Mutating a helical minibinder against a YopX domain protein

The target, a YopX protein domain-containing protein from Eubacteriales, had the sequence: MSAFKGVAIKTLSSVEINHWQSNQHEFHGVSALKSIFGYSRQYFNGEFYYVESGGRILKDFGELTWYDAREYSPDRTEYRFYYSENVAVNNAKVGDTLVVALCENNVVKIIIVEQGTKFIDVLKASMGLSSIADKYQVVNNLSLLSDLANALK

The starting binder, 70 residues in three helices, had the sequence: MEELAELRKSFERWSSDQLEIFYILTGAALVRLRKRAASGGSSEETREAFRELAEVFREAWEIIERRRRQ

Predicted complex (target, then binder):
């Protein structure tokens, strides 16, 4: 497996869940994702996962689109992250953890982890995410993964 | 963390999807912990957490890579 190029994580709030239920097919609050996806329109091969607290994983595939809805306006931008219908969004609940990972080969993984999954709680605490609100926390430095491997020596 | 030690005992039984999801989440945690552990004034607890999580991350990666070669 290739190392991921960037990851964003947040806890899903009622605002995000209600936004999805309006059938707009877009993630909420995505301006922070510019540091991962940049400024140009992009189409990704989406892999969607819903991780149930009991260990079952639901998976499907679809296209993801990143773009500036105001790309022809010089005054401001409005980036959008459009998703096709998928198992992750369809099962998501308030309090679940959303992970967006940019991987190799034009793949983006959308991972939603059900609240109460034990290993995710441990990892969130390690990342300092135990008090995270509904805003993305971004990690986008792939070179650190090779440094991590060397640091274990 | 004792919970990580128990978790890694199960890795060989996990599906490739479970391992890849865990790998991504653990990688994100490590990048953040690396930055905190490298900062001046970091605690020994933070450095220990980094080392433990890095070990688990490497083990998950080794299984993922082994399965790809098979």
């Amino acid at each position: 497996m290739s190392a991921f190029k960037g990851v964003a994580i947040k806890t899903l709030s009622s605002v995000e869940i209600n936004h999805w239920q309006s059938n707009q097919h877009e993630f909420h609050g995505v301006s922070a994702l510019k540091s991962i996806f940049g400024y140009s329109r992009q189409y990704f091969n989406g892999e969607f996962y819903y991780v149930e607290s009991g260990g079952r994983i639901l998976k499907d595939f679809g296209e993801l689109t990143w773009y500036d809805a105001r790309e022809y306006s010089p005054d401001r931008t409005e980036y959008r992250f459009y998703y096709s219908e998928n198992v992750a969004v369809n099962n998501a609940k308030v309090g679940d953890t959303l992970v967006v990972a940019l991987c190799e080969n034009n793949v983006v993984k959308i991972i939603i982890v059900e609240q109460g999954t034990k290993f995710i709680d441990v990892l969130k605490a390690s990342m300092g995410l135990s008090s995270i609100a509904d805003k993305y926390q971004v990690v986008n430095n792939l070179s650190l993964l090779s440094d991590l491997a060397n640091a274990l020596k | 963390m004792e919970e990580l030690a128990e978790l890694r005992k199960s890795f060989e039984r996990w599906s490739s999807d479970q391992l890849e999801i865990f790998y991504i989440l653990t990688g994100a945690a490590l990048v953040r912990l690396r930055k905190r552990a490298a900062s001046g004034g970091s605690s020994e607890e933070t450095r220990e957490a980094f080392r433990e999580l890095a070990e688990v991350f490497r083990e998950a990666w080794e299984i993922i890579e082994r399965r790809r070669r098979q």

The site was largely hydrophobic. The binder's second helix crossed target strands bearing Val7, Tyr49, Val51 and Ile111, and formed salt bridges with target Lys59 and Lys109. Its first helix met target Phe119 and Val122, and its third met target Leu145, Leu148 and Leu152.

All structures and effects on binding described here came from computation, not experiment. Each variant was compared with its parent, the best design up to that point.

1. The first variant had leucine in place of Ala28, isoleucine in place of Val31 and arginine in place of Ala38. Its predicted interaction with the target suffered. Leu28 reached beyond target Val7 to Ile9 and Val139, but Ile31 lost Val139, and binder Ile24 and Leu25 each lost a strand contact. The added bulk may have displaced neighbouring side chains.

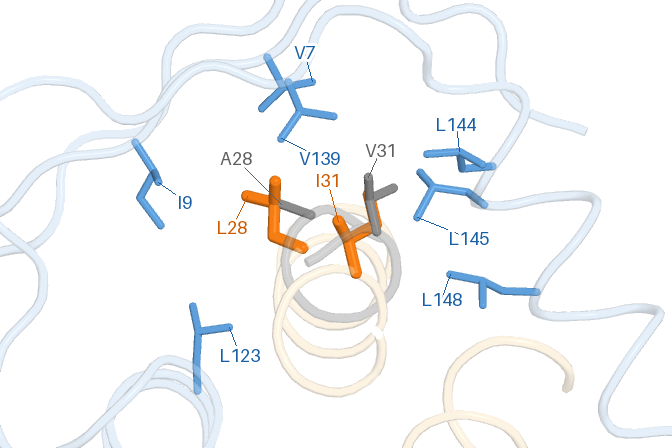
Isoleucine at 31 and leucine at 28 are shown near target Val7, Ile9 and Val139, with old side chains gray, new ones orange and target residues blue. The close-ups each come from a single predicted structure, whose polar contacts are dashed; only those that persist from model to model count as bonds in the text.

2. Tyrosine in place of Gln18, leucine in place of Tyr23, isoleucine in place of Ala37 and arginine in place of Ala38 made the binder more potent in the prediction. Gln18 had touched target Ile57 and hydrogen-bonded to the Gly55 backbone; Tyr18 lay against both, plus Val51 and Phe119. An aromatic ring plausibly suited this nonpolar patch, though its effect was not isolated. Leu23 gave up target Met1, and positions 37 and 38 made no lasting contact. This variant became the parent.

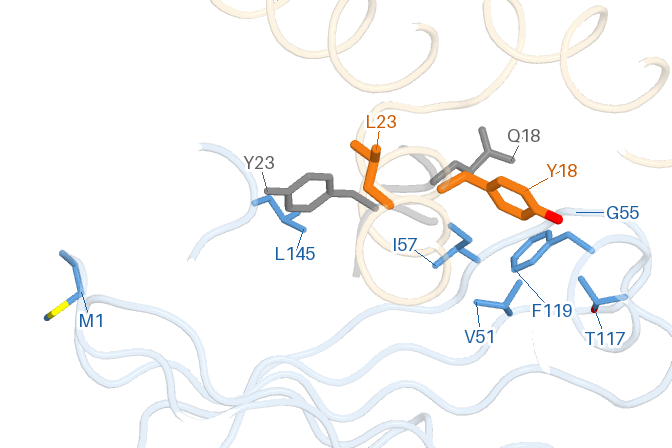
Tyrosine at 18 and leucine at 23 are shown with target Met1, Val51, Ile57 and Phe119.

3. Next came valine in place of Met1, glutamine in place of Ile21, isoleucine in place of Leu30 and phenylalanine in place of Arg32. Predicted binding was impaired. Gln21 still met target Tyr49 and Ile111, but put a polar amide in hydrophobic surroundings, a likely cost. Phe32 could not keep arginine's hydrogen bond to the target Met127 backbone.

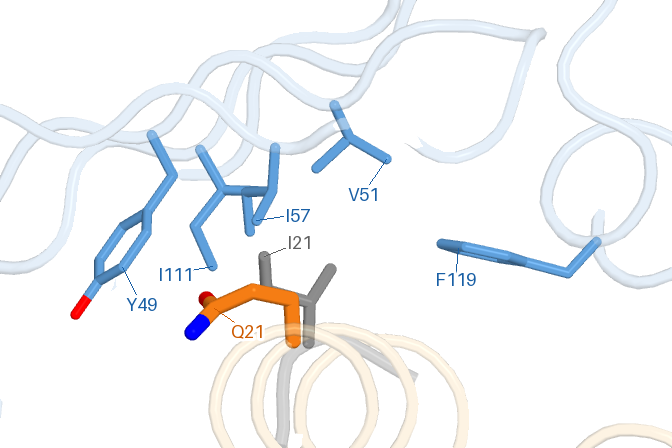
Glutamine at 21 is shown with target Tyr49, Ile57 and Ile111.

4. With methionine in place of Leu7, alanine in place of Thr26 and arginine in place of Trp61, the computed interaction was essentially unaffected, and the parent was kept. Met7 preserved the contact with target Phe119, as a flexible hydrophobic residue might. Arg61 retained target Ala149 and traded Leu145 and Ser146 for Met1, suggesting that tryptophan was dispensable here.

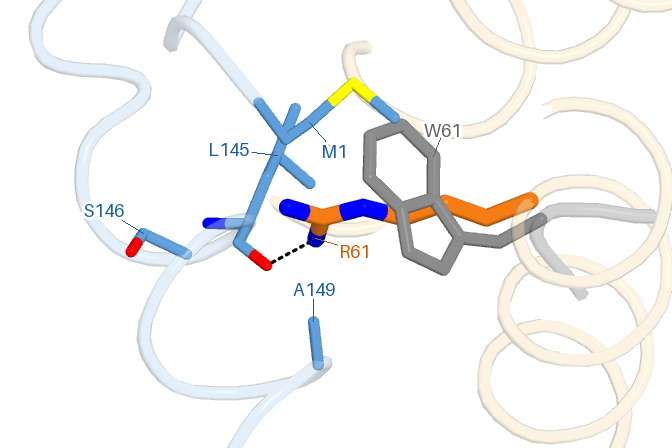
Arginine at 61 is shown with target Met1, Leu145 and Ala149.

5. Histidine in place of Asp17, glutamine in place of Glu20, isoleucine in place of Ala28 and glutamine in place of Arg58 left predicted potency about equal, and the parent stayed. The salt bridges to target Lys59 and Lys109 vanished, while Ile28 added target Val7, Ile9 and Val99 to alanine's Val139. Either the new packing offset the losses or the bridges contributed little.

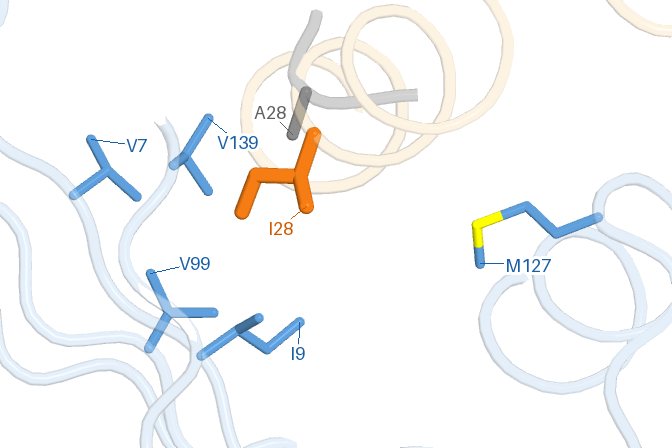
Isoleucine at 28 is shown with target Val7, Ile9, Val99 and Val139.

6. This variant had valine in place of Ile21, glycine in place of Thr26, phenylalanine in place of Arg32 and arginine in place of Trp61. Modelled binding was impaired. The shorter Val21 lost target Tyr49, though it met Val51 and Phe119, and Phe32 kept only target Met127. Glycine may also have destabilized the central helix.

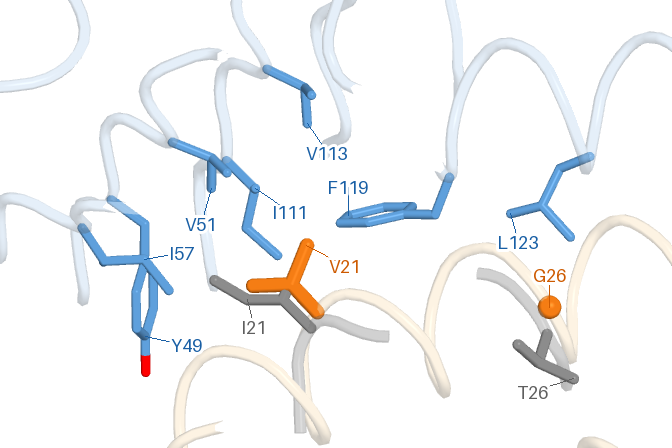
Valine at 21 and glycine at 26 are shown with target Tyr49, Ile111, Phe119 and Leu123.

7. With lysine in place of Leu4, tyrosine in place of Phe22, arginine in place of Leu23 and phenylalanine in place of Leu33, the predicted interaction suffered. Lys4 left target Val122, Tyr22 held target Phe119 but lost Leu123, and binder Leu7 slipped off Phe119. Added polarity probably fitted this hydrophobic helix face poorly.

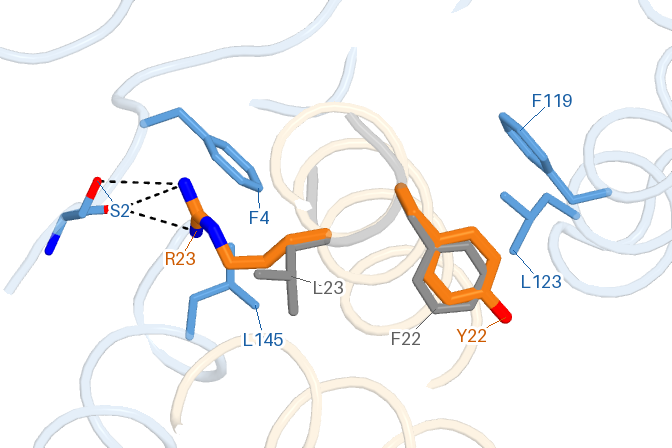
Tyrosine at 22 and arginine at 23 are shown with target Phe4, Phe119 and Leu123.

8. Isoleucine in place of Leu7, valine in place of Ile24 and phenylalanine in place of Leu30 lowered the expected potency. Ile7 moved from target Phe119 to Lys118 and Val122. Ile24 had lightly brushed several target strand residues, including Val7 and Ile111, whereas Val24 settled against Phe4, perhaps filling the space less well. Phe30 rested on target Leu148.

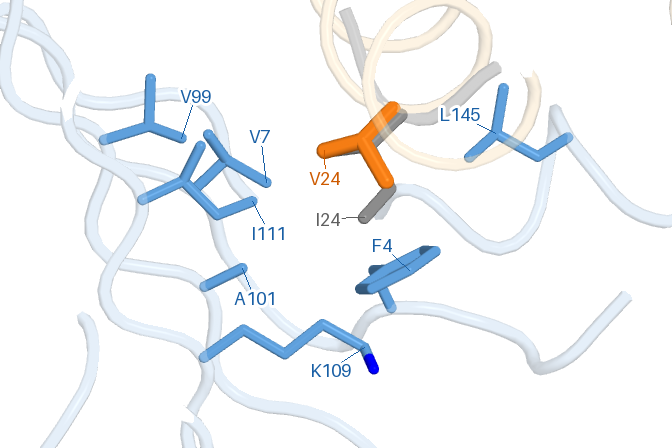
Valine at 24 is shown with target Phe4, Val7 and Ile111.

9. The variant with threonine in place of Asp17, valine in place of Leu23 and lysine in place of Leu30 was impaired in predicted binding. Thr17 lost the bridge to target Lys59, although variant 5 had tolerated that loss. Lys30 brought a charge to a position that had bordered target Leu148 and Leu152, another possible cause.

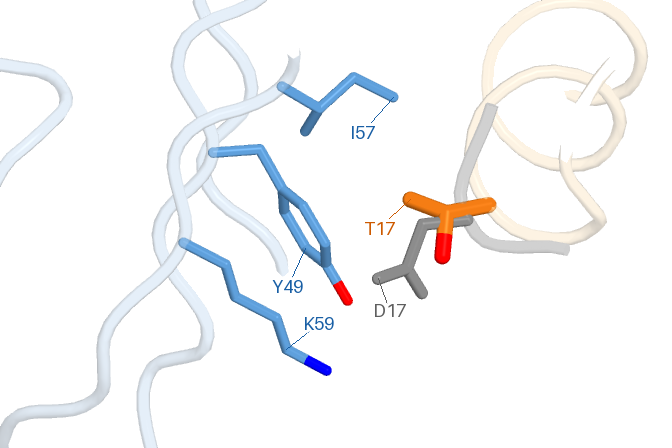
Threonine at 17 is shown with target Tyr49, Ile57 and Lys59.

10. With glutamine in place of Leu7, phenylalanine in place of Tyr18 and alanine in place of Val31, the modelled interaction suffered. Each mutation gave up a target contact: Gln7 exchanged Phe119 for Lys118, Phe18 lost Gly55, and Ala31 lost Leu142 and only grazed Val139. Reduced packing was the likely cause.

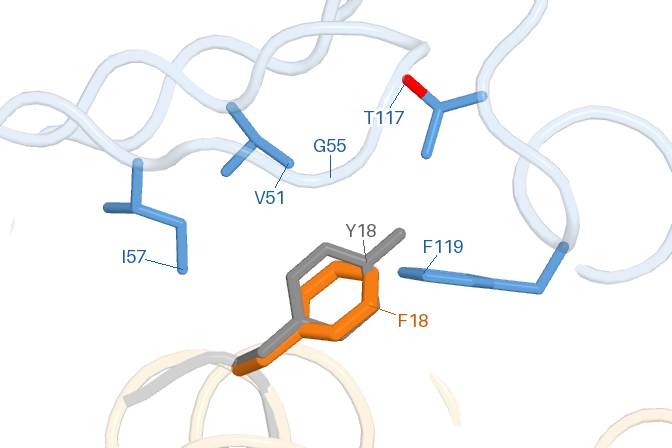
Phenylalanine at 18 is shown with target Val51, Gly55, Ile57 and Phe119.

11. Leucine in place of Met1, lysine in place of Leu7, isoleucine in place of Leu33 and lysine in place of Arg34 were predicted to render the binder less potent. Lys7 abandoned target Phe119 and lay close to target Lys118, where like charges would repel. The other three positions had been only marginally engaged in the parent.

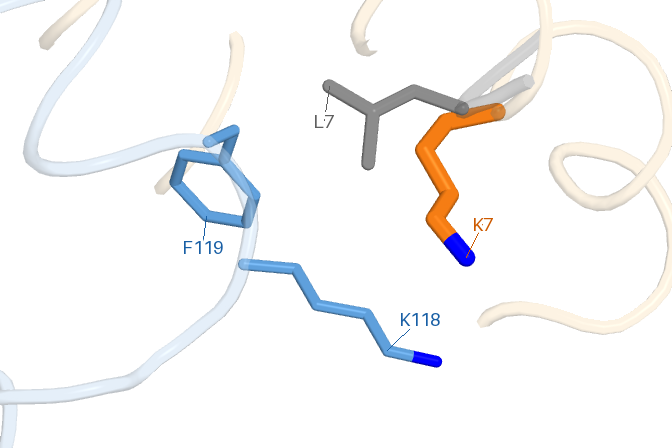
Lysine at 7 is shown with target Lys118 and Phe119.

12. With glutamate in place of Ala5, leucine in place of Arg32 and alanine in place of Arg34, computed binding was improved. Leu32 packed against target Met127, Gln137 and Val139, while binder Arg36 took over the hydrogen bond to the Met127 backbone. Ala34 settled on target Leu148, binder Arg38 reached target Leu144, and Glu5 made no lasting contact. Removing two long, charged side chains may have let the helix sit more snugly. This variant became the parent.

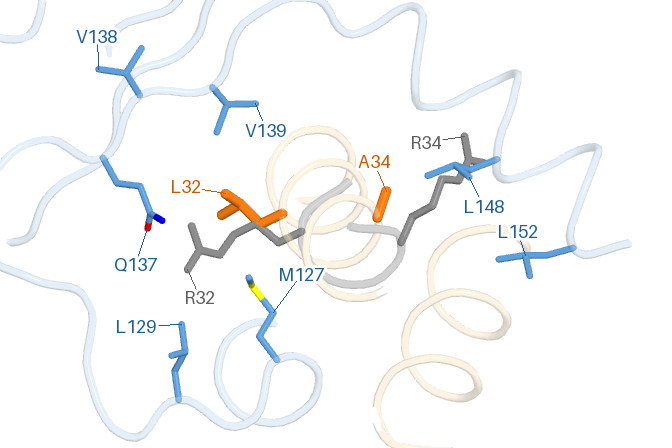
Leucine at 32 and alanine at 34 are shown with target Met127, Gln137, Val139 and Leu148.

13. With aspartate in place of Glu3, phenylalanine in place of Leu7, valine in place of Ile21 and methionine in place of Trp61, the predicted interaction suffered. All four positions kept their partners, and Asp3 added a salt bridge to target Lys118. Binder Ile24, Leu25 and Thr26 each lost a contact, but others formed, so the contacts offered no clear explanation.

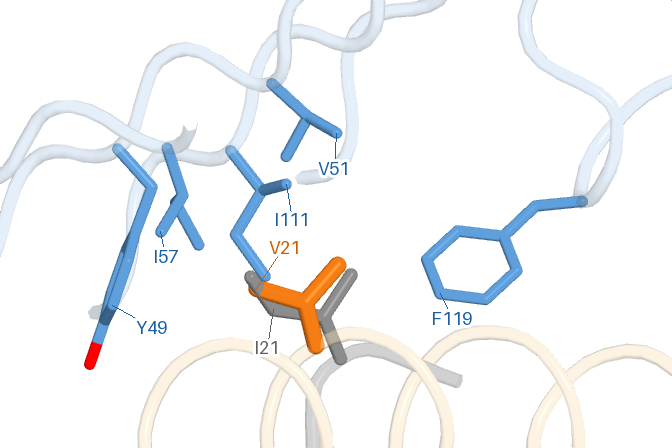
Valine at 21 is shown with target Tyr49, Val51 and Ile111.

14. Lysine in place of Glu3, methionine in place of Leu4, valine in place of Ile24 and proline in place of Arg51 made the binder far less potent in the prediction. Lys3 loosened from target Val122, and Val24 from target Val7. Position 51 had no lasting target contact, but proline lacks a backbone amide hydrogen and may have disrupted the third helix.

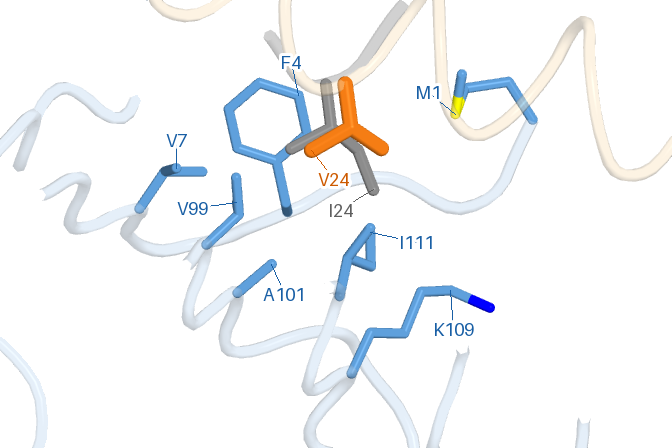
Valine at 24 is shown with target Phe4, Val7, Val99 and Ala101.

15. This variant had arginine in place of Leu4, methionine in place of Gly27, glutamate in place of Arg51 and methionine in place of Phe57. Predicted binding was impaired. Arg4, like Lys4 earlier, lost target Val122. Met27 reached target Met1 and Phe4, but binder Thr26 lost target Leu123, hinting that the larger residue shifted the helix.

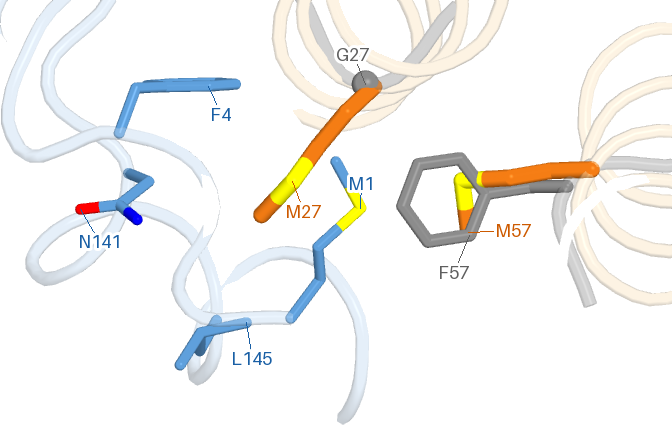
Methionines at 27 and 57 are shown with target Met1, Phe4 and Leu145.

16. With valine in place of Ile21, leucine in place of Ala28 and glutamine in place of Arg58, the computed interaction suffered greatly. Val21 kept its partners, and Gln58 gave up only glancing contacts. Leu28 engaged target Val7 and Ile9 just as binder Ile24 and Leu25 lost them. Since isoleucine at 28 had been tolerated in variant 5, shape may have mattered more than size.

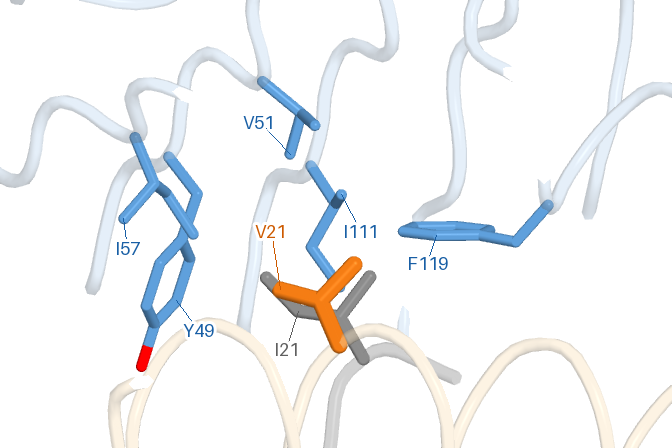
Valine at 21 is shown with target Tyr49, Val51, Ile57 and Ile111.

17. Glutamate in place of Asp17, tyrosine in place of Leu30, phenylalanine in place of Val31 and tryptophan in place of Ala34 reduced the predicted potency. Glu17 kept the bridge to target Lys59. Tyr30 hydrogen-bonded to the target Ala149 backbone, but both it and Phe31 lost target Leu145. Three aromatic side chains may have crowded this surface.

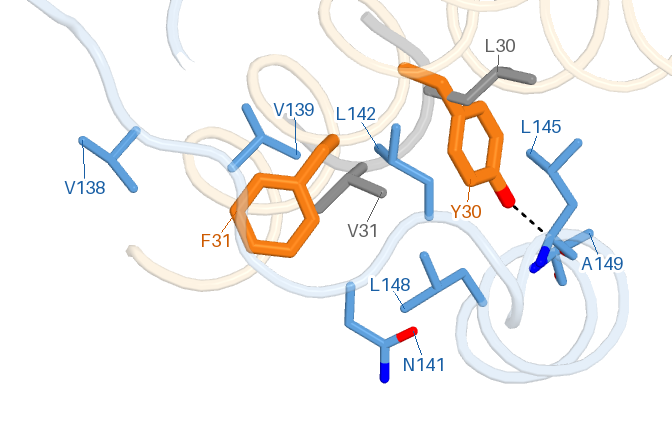
Phenylalanine at 31 and tyrosine at 30 are shown with target Val139, Leu145, Leu148 and Ala149.

The best design was variant 12, which was predicted to bind far better than the start. It carried Glu5, Tyr18, Leu23, Leu32, Ala34, Ile37 and Arg38, in the sequence: MEELEELRKSFERWSSDYLEIFLILTGAALVLLAKRIRSGGSSEETREAFRELAEVFREAWEIIERRRRQ

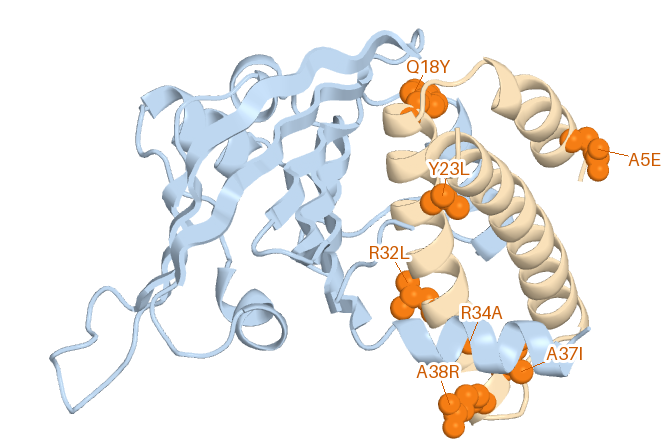
The final complex is shown with the target pale blue, the binder pale orange and the mutated side chains as orange spheres.

Because mutations came in groups, the preferences at single positions remained inferences. The predictions favored a closely fitted hydrophobic face on the binder's second helix. Tyr18, Ile21, Ile24 and Leu25 covered the target strands, and Phe22 met target Phe119. Leu32 lay against target Met127 and Val139, and Leu30, Val31 and a small Ala34 against target Leu145 and Leu148. On the first helix, the predictions favored leucine at 4 and leucine or methionine at 7, facing target Val122 and Phe119. The salt bridges from binder Asp17 and Glu20 appeared more negotiable.

The predictions disfavored positive charge at binder positions 4, 7 and 30, valine at 21 or 24, leucine at 28, aromatic rings at 30 through 32, and new glycine or proline within a helix. Extra contacts made by one side chain were no sure gain, particularly when its neighbours lost theirs.